Substitutions in a minibinder against an SRPBCC domain-containing protein

The target was an SRPBCC domain-containing protein from Ignavibacteriota.

Target sequence: MQTVHVQKVIDVPVEQGFAAWTEAEHLSHWFTEQTEVEARIGGTYRNSDGDRGEFLVVRPNAHLRFTWENPTHSPGTIVDIEFRKVNDMQHIVHLAHSQLRSEADADGMETGWRWALTSLQSYLETGKAITYEEWEREATNRRISA

Starting binder sequence: SLPILPPETEAHHQALLRRLDEYFRRHRVAFALRFRILLYAREFVARHPPRSVDADADAVLAYFLG

Backbone model:
């Protein structure tokens, strides 16, 4: 089994960071369209694409743990999100996605989370999320311009 | 970090990403599977001469969905 780790420094207070992961309206802007989010132990989430899970740990402004599965092709996995306050205007988010079944799944999921955390950062810092296509284009443009 | 593609291949790759995104939204493709497909799509355009965007999208999707 594989674990991926992704982290990002985000120039907003940790409380705003935590809210962005626990409220369906926020998640639908920067991540995926959510149909249900109950961010409490035993609560569930679902998105419009059939991904679903259950919250196992909900520690305000500090830690989320939830399961992540899709019945059509994704066995149950675990996501941990740790929040660390740096100062009143900045936090670090660290994501660990564990119980991934193969290196291919881990590589794909790491790519997805690197995009997602960049979208989150942009959403929180500027109000504008980033699509995967925009994310890839910007990374390519920086390499060409360097 | 992503590999550098020739300019015309990069434009084709960007069009392919948009076409695949339309497919994912229409067919409600799960989060985990999308990124496996998108990662493969980058490799695909790096290894194959571009065809039409639809033909290349079909080839990428067939690899994962049969």

All structures and outcomes described here were computed, and none reflects a measured affinity.

(1) The first design carried L2V+I4L+L33H+R42H. Binder Leu2 and Ile4, in the N-terminal loop, contacted target Arg143. In helix 2, Leu33 lay against target His73 and Arg42 grazed Glu136 and Thr140. The set was predicted to impair binding severely. No reliable bound structure emerged, so the loss could not be traced to any one substitution.

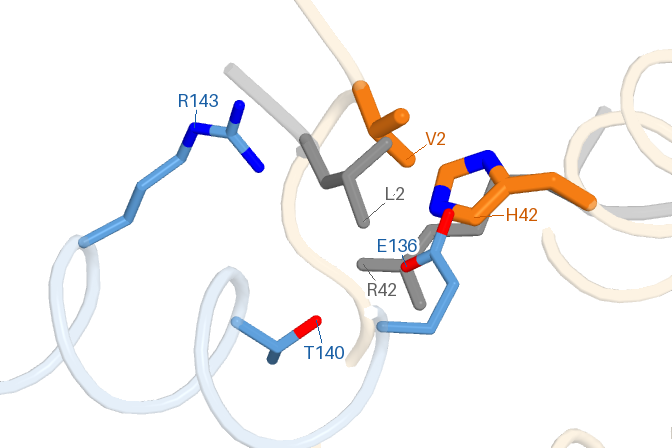
L2V and R42H near target Glu136, Thr140 and Arg143, with old side chains gray, new ones orange and target residues blue. Only one of the repeated predictions is pictured each time, with dashes for its possible hydrogen bonds; a bond that most other predictions lack is treated as absent in the text.

(2) L17V+R28I+V29L+L33V was applied to the starting binder. Its Leu17, in helix 1, touched target Tyr132 and Glu136, while loop residue Arg28 hydrogen-bonded to the target's Ser48 backbone. Val29 brushed target Asp49, and Leu33 met His73. This design was less likely to bind, by the model. Val17 exchanged Glu136 for Glu133, and Ile28 rested on Asp49 with a side chain unable to hydrogen-bond. Either change may have contributed.

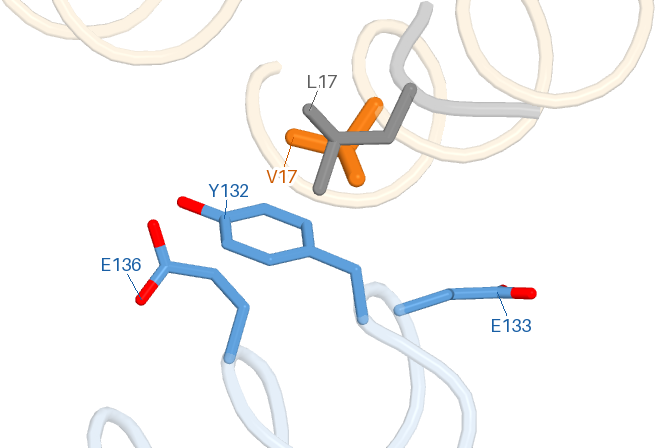
L17V with target Tyr132, Glu133 and Glu136.

(3) R28Q alone replaced the binder arginine that bonded to the backbone of target Ser48. It was computed to be unfavorable. Gln28 contacted target Asp49 but made no such bond, and binder Leu17, Arg18 and Leu39 each lost a contact, although others formed elsewhere. The missing bond, or the loss of positive charge beside Asp49, may have mattered in this background.

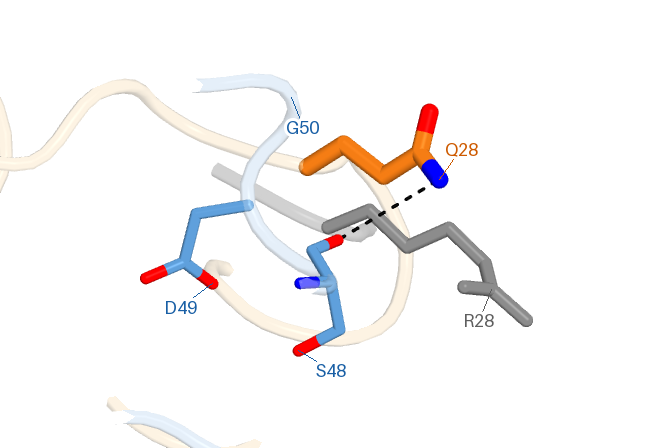
R28Q with target Ser48, Asp49 and Gly50.

(4) F31M changed a helix 2 residue that sat among the target's Phe31, Thr32, Trp68, Met109 and Trp113 and bonded through its backbone to Asp51. The substitution was predicted to improve binding, and the design became the running best. Met31 kept the backbone bond and all but the Met109 and Trp113 contacts. Binder Phe35 reached Met109 instead, and Arg42 gained a salt bridge to target Glu136. A flexible hydrophobic side chain may have let the helix settle differently.

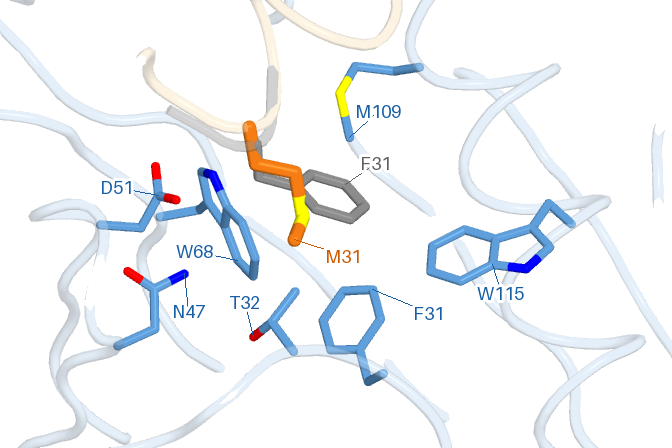
F31M with the target's Phe31, Thr32, Asp51, Trp68 and Met109.

(5) E10M+A30Y+F35N+R36W came next. Binder Glu10, in helix 1, was marginally in touch with target Arg137, and loop residue Ala30 met Asn70. In helix 2, Phe35 covered target Gly108, Met109, Gly112 and Trp115, and Arg36 formed a salt bridge with Asp105. Binding was far less likely, by the model, which found no dependable pose. Losing the ring that lay over the target's glycines was a plausible but untested cause.

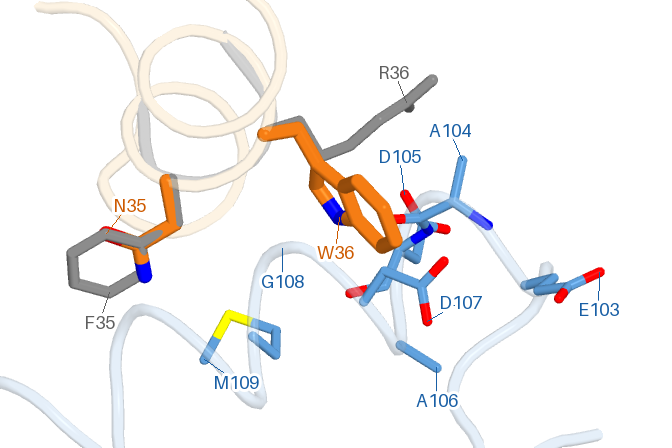
R36W and F35N, laid onto the earlier design's pose, near target Asp105, Gly108 and Met109.

(6) L17V+R18K+L39F+R42Q altered both helices. Binder Leu17 touched target Glu133, and Arg18 formed a salt bridge with it. Leu39 lay against target Asp107, while Arg42 paired with Glu136 and bonded to Thr140. The combination was computed to be strongly unfavorable. Val17 added a contact with Tyr132 and Phe39 one with Gly108, but Lys18 and Gln42 formed no salt bridges. Weaker charge pairing with the acidic target helix may have been part of the cost.

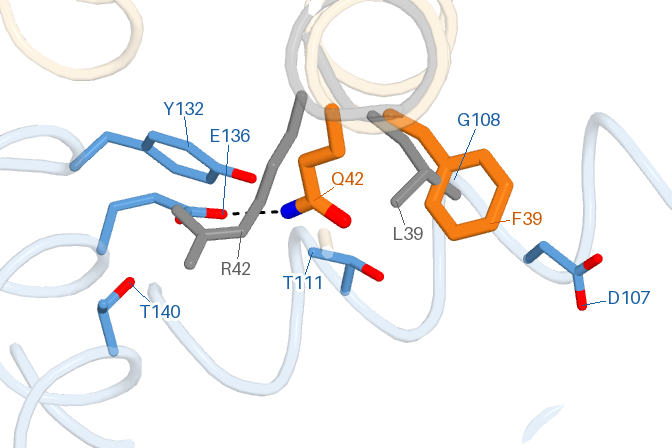
L39F and R42Q with target Asp107, Gly108, Glu136 and Thr140.

(7) In L2M+I4V+A30I+A32N, the replaced binder residues were Leu2, against target Trp135 and Glu136; Ile4, against Arg143; Ala30, against Asn70; and Ala32, in helix 2 at the edge of Met109. A large impairment of binding was predicted. Ile30 reached target Pro71 and Asn32 bonded to His73, but binder His13 and Arg42 lost hydrogen bonds, and Arg42 approached the like-charged target Arg143. The larger residues at 30 and 32 may have shifted the binder.

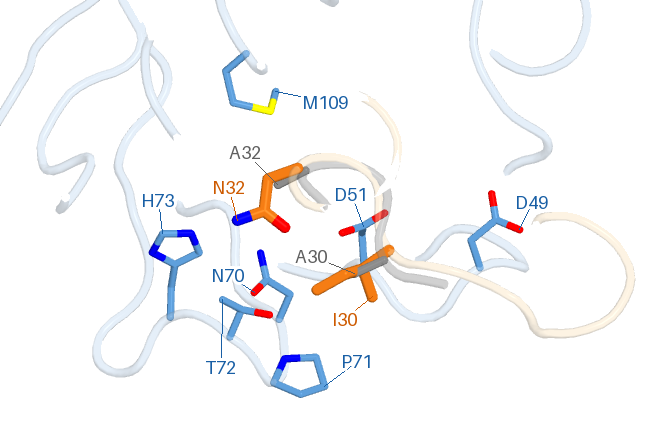
A30I and A32N with target Asn70, Pro71, His73 and Met109.

(8) L2R+V29L+R36Q replaced binder Leu2, beside target Trp135 and Glu136; Val29, which skimmed Asp49; and Arg36, the partner of Asp105. This design was more likely to bind, by the model, and became the running best. Despite lying near target Arg143, Arg2 formed a salt bridge with Glu136 and hydrogen bonds to its backbone and to Thr140, largely taking over from binder Arg42. Gln36 bonded to Asp105 and touched Ala104, while Leu29 remained peripheral. The Arg2 network was a plausible source of the gain, though no variant isolated it.

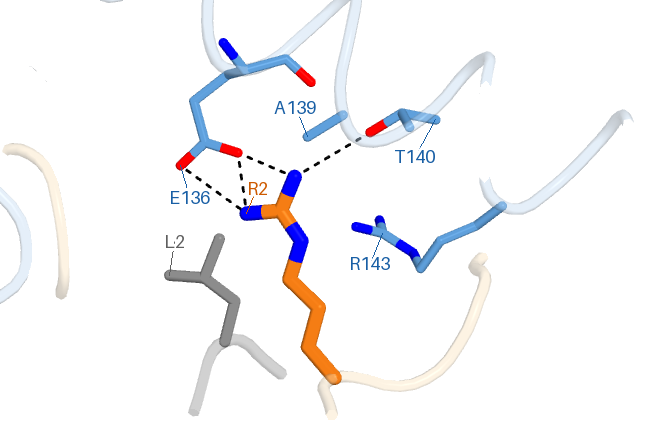
L2R, with the old binder laid onto the new pose, near target Glu136, Ala139, Thr140 and Arg143.

(9) L39K placed a positive charge in binder helix 2, where leucine had rested against target Asp107 and Thr111. It was predicted to impair binding greatly. Lys39 touched Asp107 without forming a salt bridge and lost Thr111, and the distant binder Arg2 lost its bond to target Thr140. Despite the nearby acid, this site appeared to need nonpolar packing.

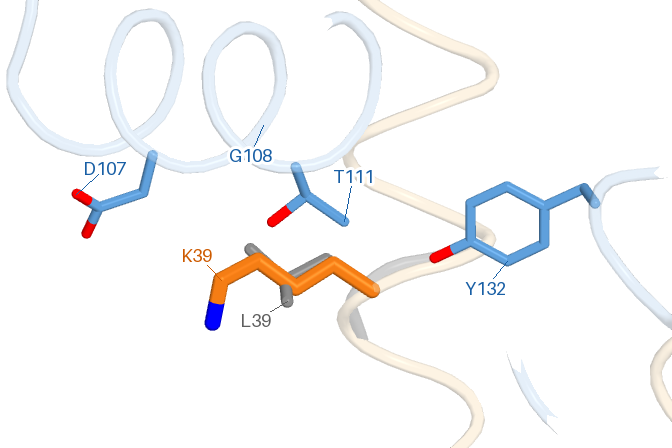
L39K with target Asp107, Gly108, Thr111 and Tyr132.

(10) L39E put the opposite charge in place of the same leucine between target Asp107 and Thr111. The computed effect was highly unfavorable. Glu39 hydrogen-bonded to Thr111 but no longer touched Asp107, and binder Arg2 lost hydrogen bonds even as Arg42 regained its partners. Repulsion from Asp107 was possible, but the result with both charges pointed to a shared cost of replacing a hydrophobic side chain.

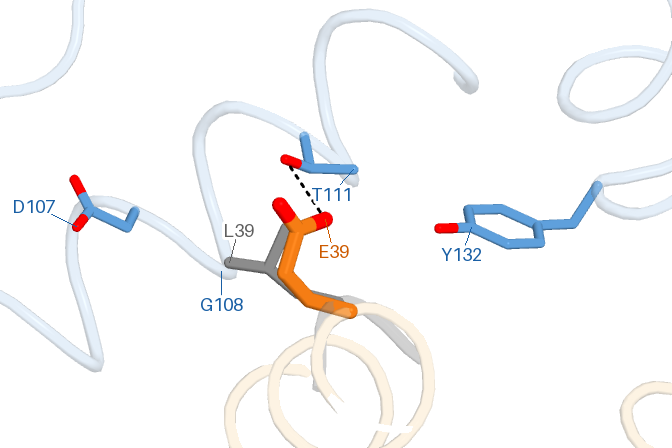
L39E with target Asp107, Gly108, Thr111 and Tyr132.

(11) R18Y removed a helix 1 arginine that formed a salt bridge with target Glu133 but also lay near Arg137. Predicted binding was essentially unchanged, and the substitution was not kept. Tyr18 only grazed Glu133, and binder Asp21 came close to that like-charged residue. The salt bridge seemed dispensable, perhaps because repulsion from Arg137 had offset it.

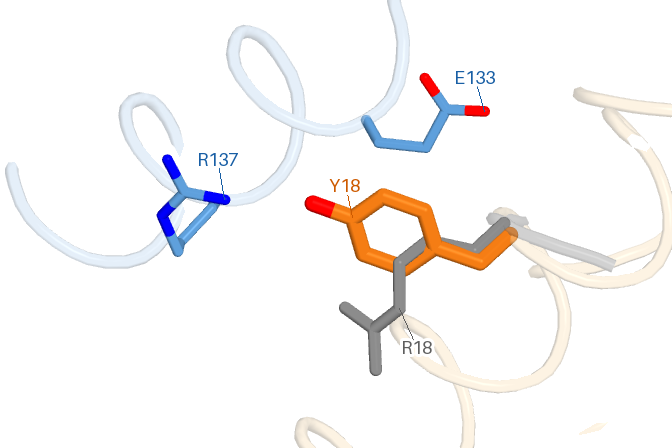
R18Y with target Glu133 and Arg137.

(12) L33Y enlarged the helix 2 residue lying against target His73. By the model, this design was much less likely to bind. Tyr33 still touched His73, so the local contacts did not explain the result. The distant binder Arg2 lost its hydrogen bonds to target Glu136 and Thr140, which suggested a wider change in the fit.

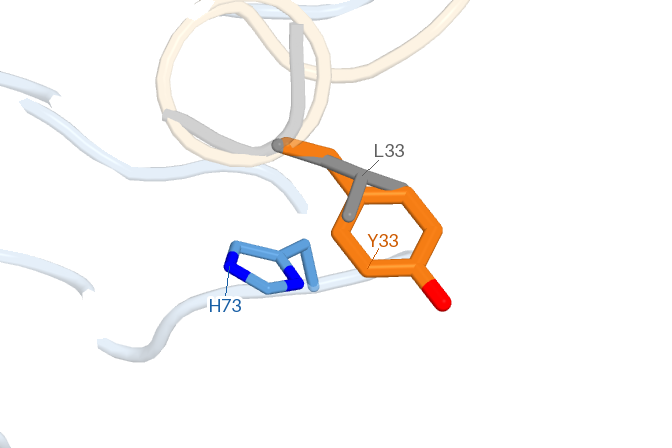
L33Y with target His73.

(13) L39A shortened the binder leucine that contacted target Asp107 and Thr111. It was computed to be unfavorable, though less so than either charged residue. Ala39 lost both contacts and only just reached target Gly108 and Tyr132, and binder Arg2 again lost hydrogen bonds. A small nonpolar residue probably avoided the cost of a charge but left the space unfilled.

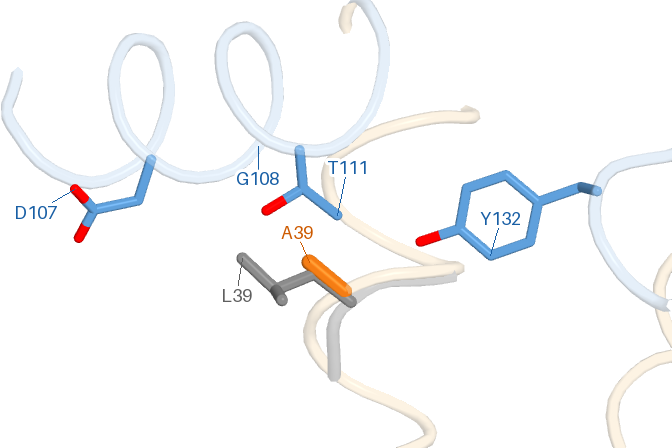
L39A with target Asp107, Gly108, Thr111 and Tyr132.

(14) H13L+A30S+L38R+H48R followed. Binder His13, in helix 1, met target Glu136; Ala30 met Asn70 and His73; and Leu38, in helix 2, met Tyr132. Loop residue His48 had no consistent partner. The substitutions were predicted to impair binding severely, and the complex could not be modelled reliably. A charge in place of the leucine against Tyr132 was one possible cause among several.

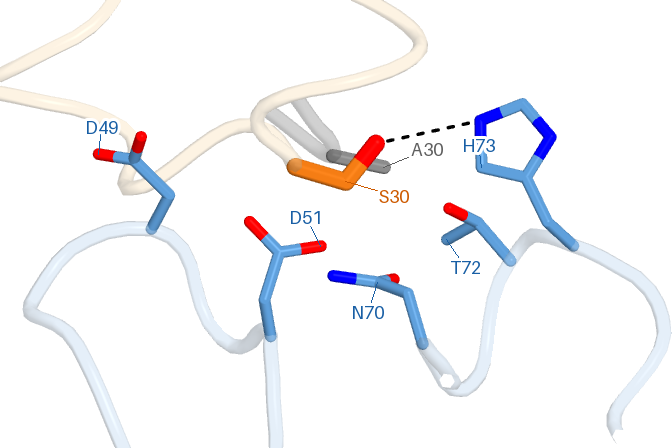
A30S with target Asp49, Asn70, Thr72 and His73.

(15) Q14V replaced a helix 1 glutamine that lay against target Arg137. Binding became far less likely, by the model. Val14 touched target Glu133 instead, and binder Arg2 lost its hydrogen bonds to Glu136 and Thr140. A short, branched, nonpolar residue probably suited this charged surface poorly, and valine also has a lower helix propensity than glutamine.

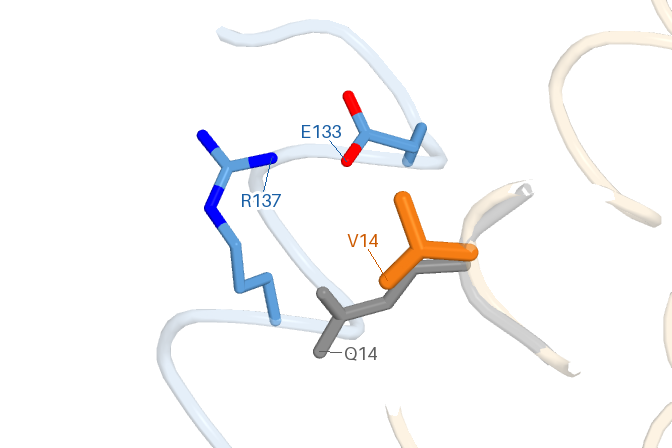
Q14V with target Glu133 and Arg137.

(16) R28Q+L38Y+L39K changed binder Arg28, which bonded to the target's Ser48 backbone and touched Asp49; Leu38, against Tyr132; and Leu39, against Asp107 and Thr111. The set was computed to be strongly unfavorable. Gln28 kept the Ser48 bond and added backbone bonds to target Asn70 and Thr72, and Tyr38 stayed on Tyr132. Lys39 lost Asp107, and binder Arg2 lost its Thr140 bond. Given its effect alone, L39K could have accounted for the decline.

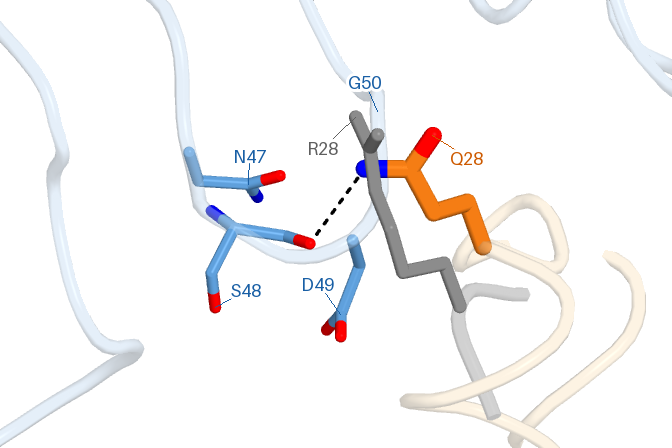
R28Q with target Asn47, Ser48, Asp49 and Gly50.

(17) P6S+D21S+R28Q+M31F included a return to the original residue at 31. Binder Pro6, in the N-terminal loop, and Asp21, in helix 1, had no consistent target contacts. Arg28 bonded to the target's Ser48 backbone, and Met31 lay among the target's Phe31, Trp68 and Met109. The design was predicted to improve binding and became the running best. Ser21 hydrogen-bonded to target Glu133, which aspartate might have repelled, and binder Gln14 gained bonds to Arg137 and the Glu133 backbone. Gln28 held the Ser48 bond, binder Phe31 added Thr32 and Gly112, and Ser6 stayed out of contact. No single substitution could be credited, and the earlier results at 28 and 31 suggested that their effects depended on background.

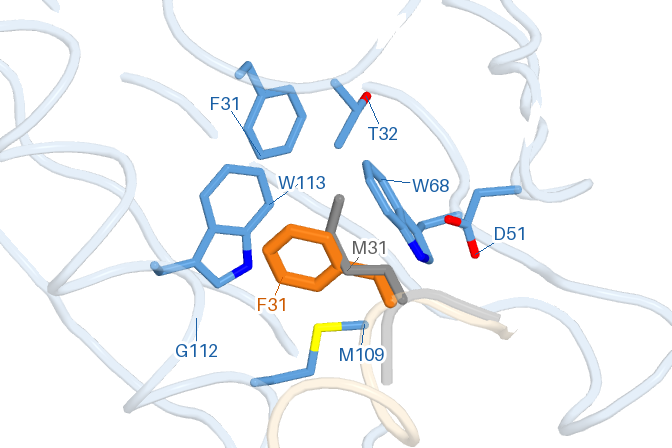
M31F with the target's Phe31, Thr32, Asp51, Trp68, Met109 and Gly112.

Design 17 was the best overall. It differed from the start by L2R+P6S+D21S+R28Q+V29L+R36Q, had a confidently modelled interface, and was far more likely to bind, by the model.

Final binder sequence: SRPILSPETEAHHQALLRRLSEYFRRHQLAFALRFQILLYAREFVARHPPRSVDADADAVLAYFLG

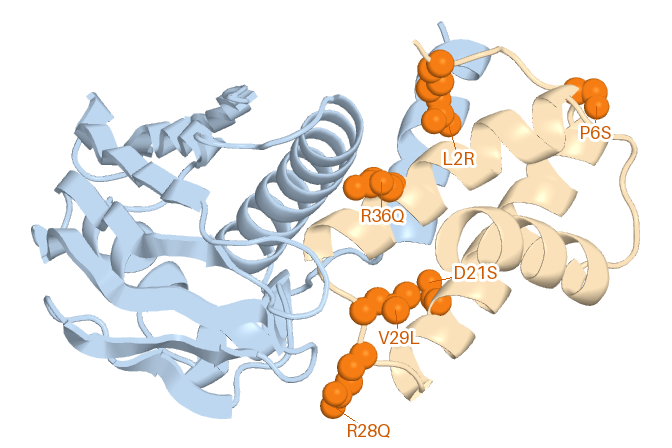
The final complex, with the target pale blue, the binder pale orange and side chains differing from the start as orange spheres.

The predictions favored a hydrophobic face on binder helix 2. Position 31 took phenylalanine or methionine beside the target's Phe31 and Trp68, with its backbone bonded to Asp51. Phe35 covered target Gly108, Gly112 and Trp115, and Leu38 met Tyr132, although neither was varied alone. The clearest preference was for leucine at 39, beside target Asp107.

Around this face, the predictions favored mainly polar partners for the target: Arg2 for Glu136 and Thr140, Gln14 for Arg137, Ser21 for Glu133, and Gln36 for Asp105. Of these, only position 14 was tested singly. Binder Arg34 paired with target Asp49 but was never varied. Position 28 did best with a hydrogen-bond donor reaching the target's Ser48 backbone, whereas the salt bridge from position 18 appeared optional.

The predictions argued against a charge or alanine at 39, tyrosine at 33 and valine at 14. Each of these also cost binder Arg2 its bond to target Thr140, so the favored designs were those that kept both the hydrophobic face and the N-terminal loop in place.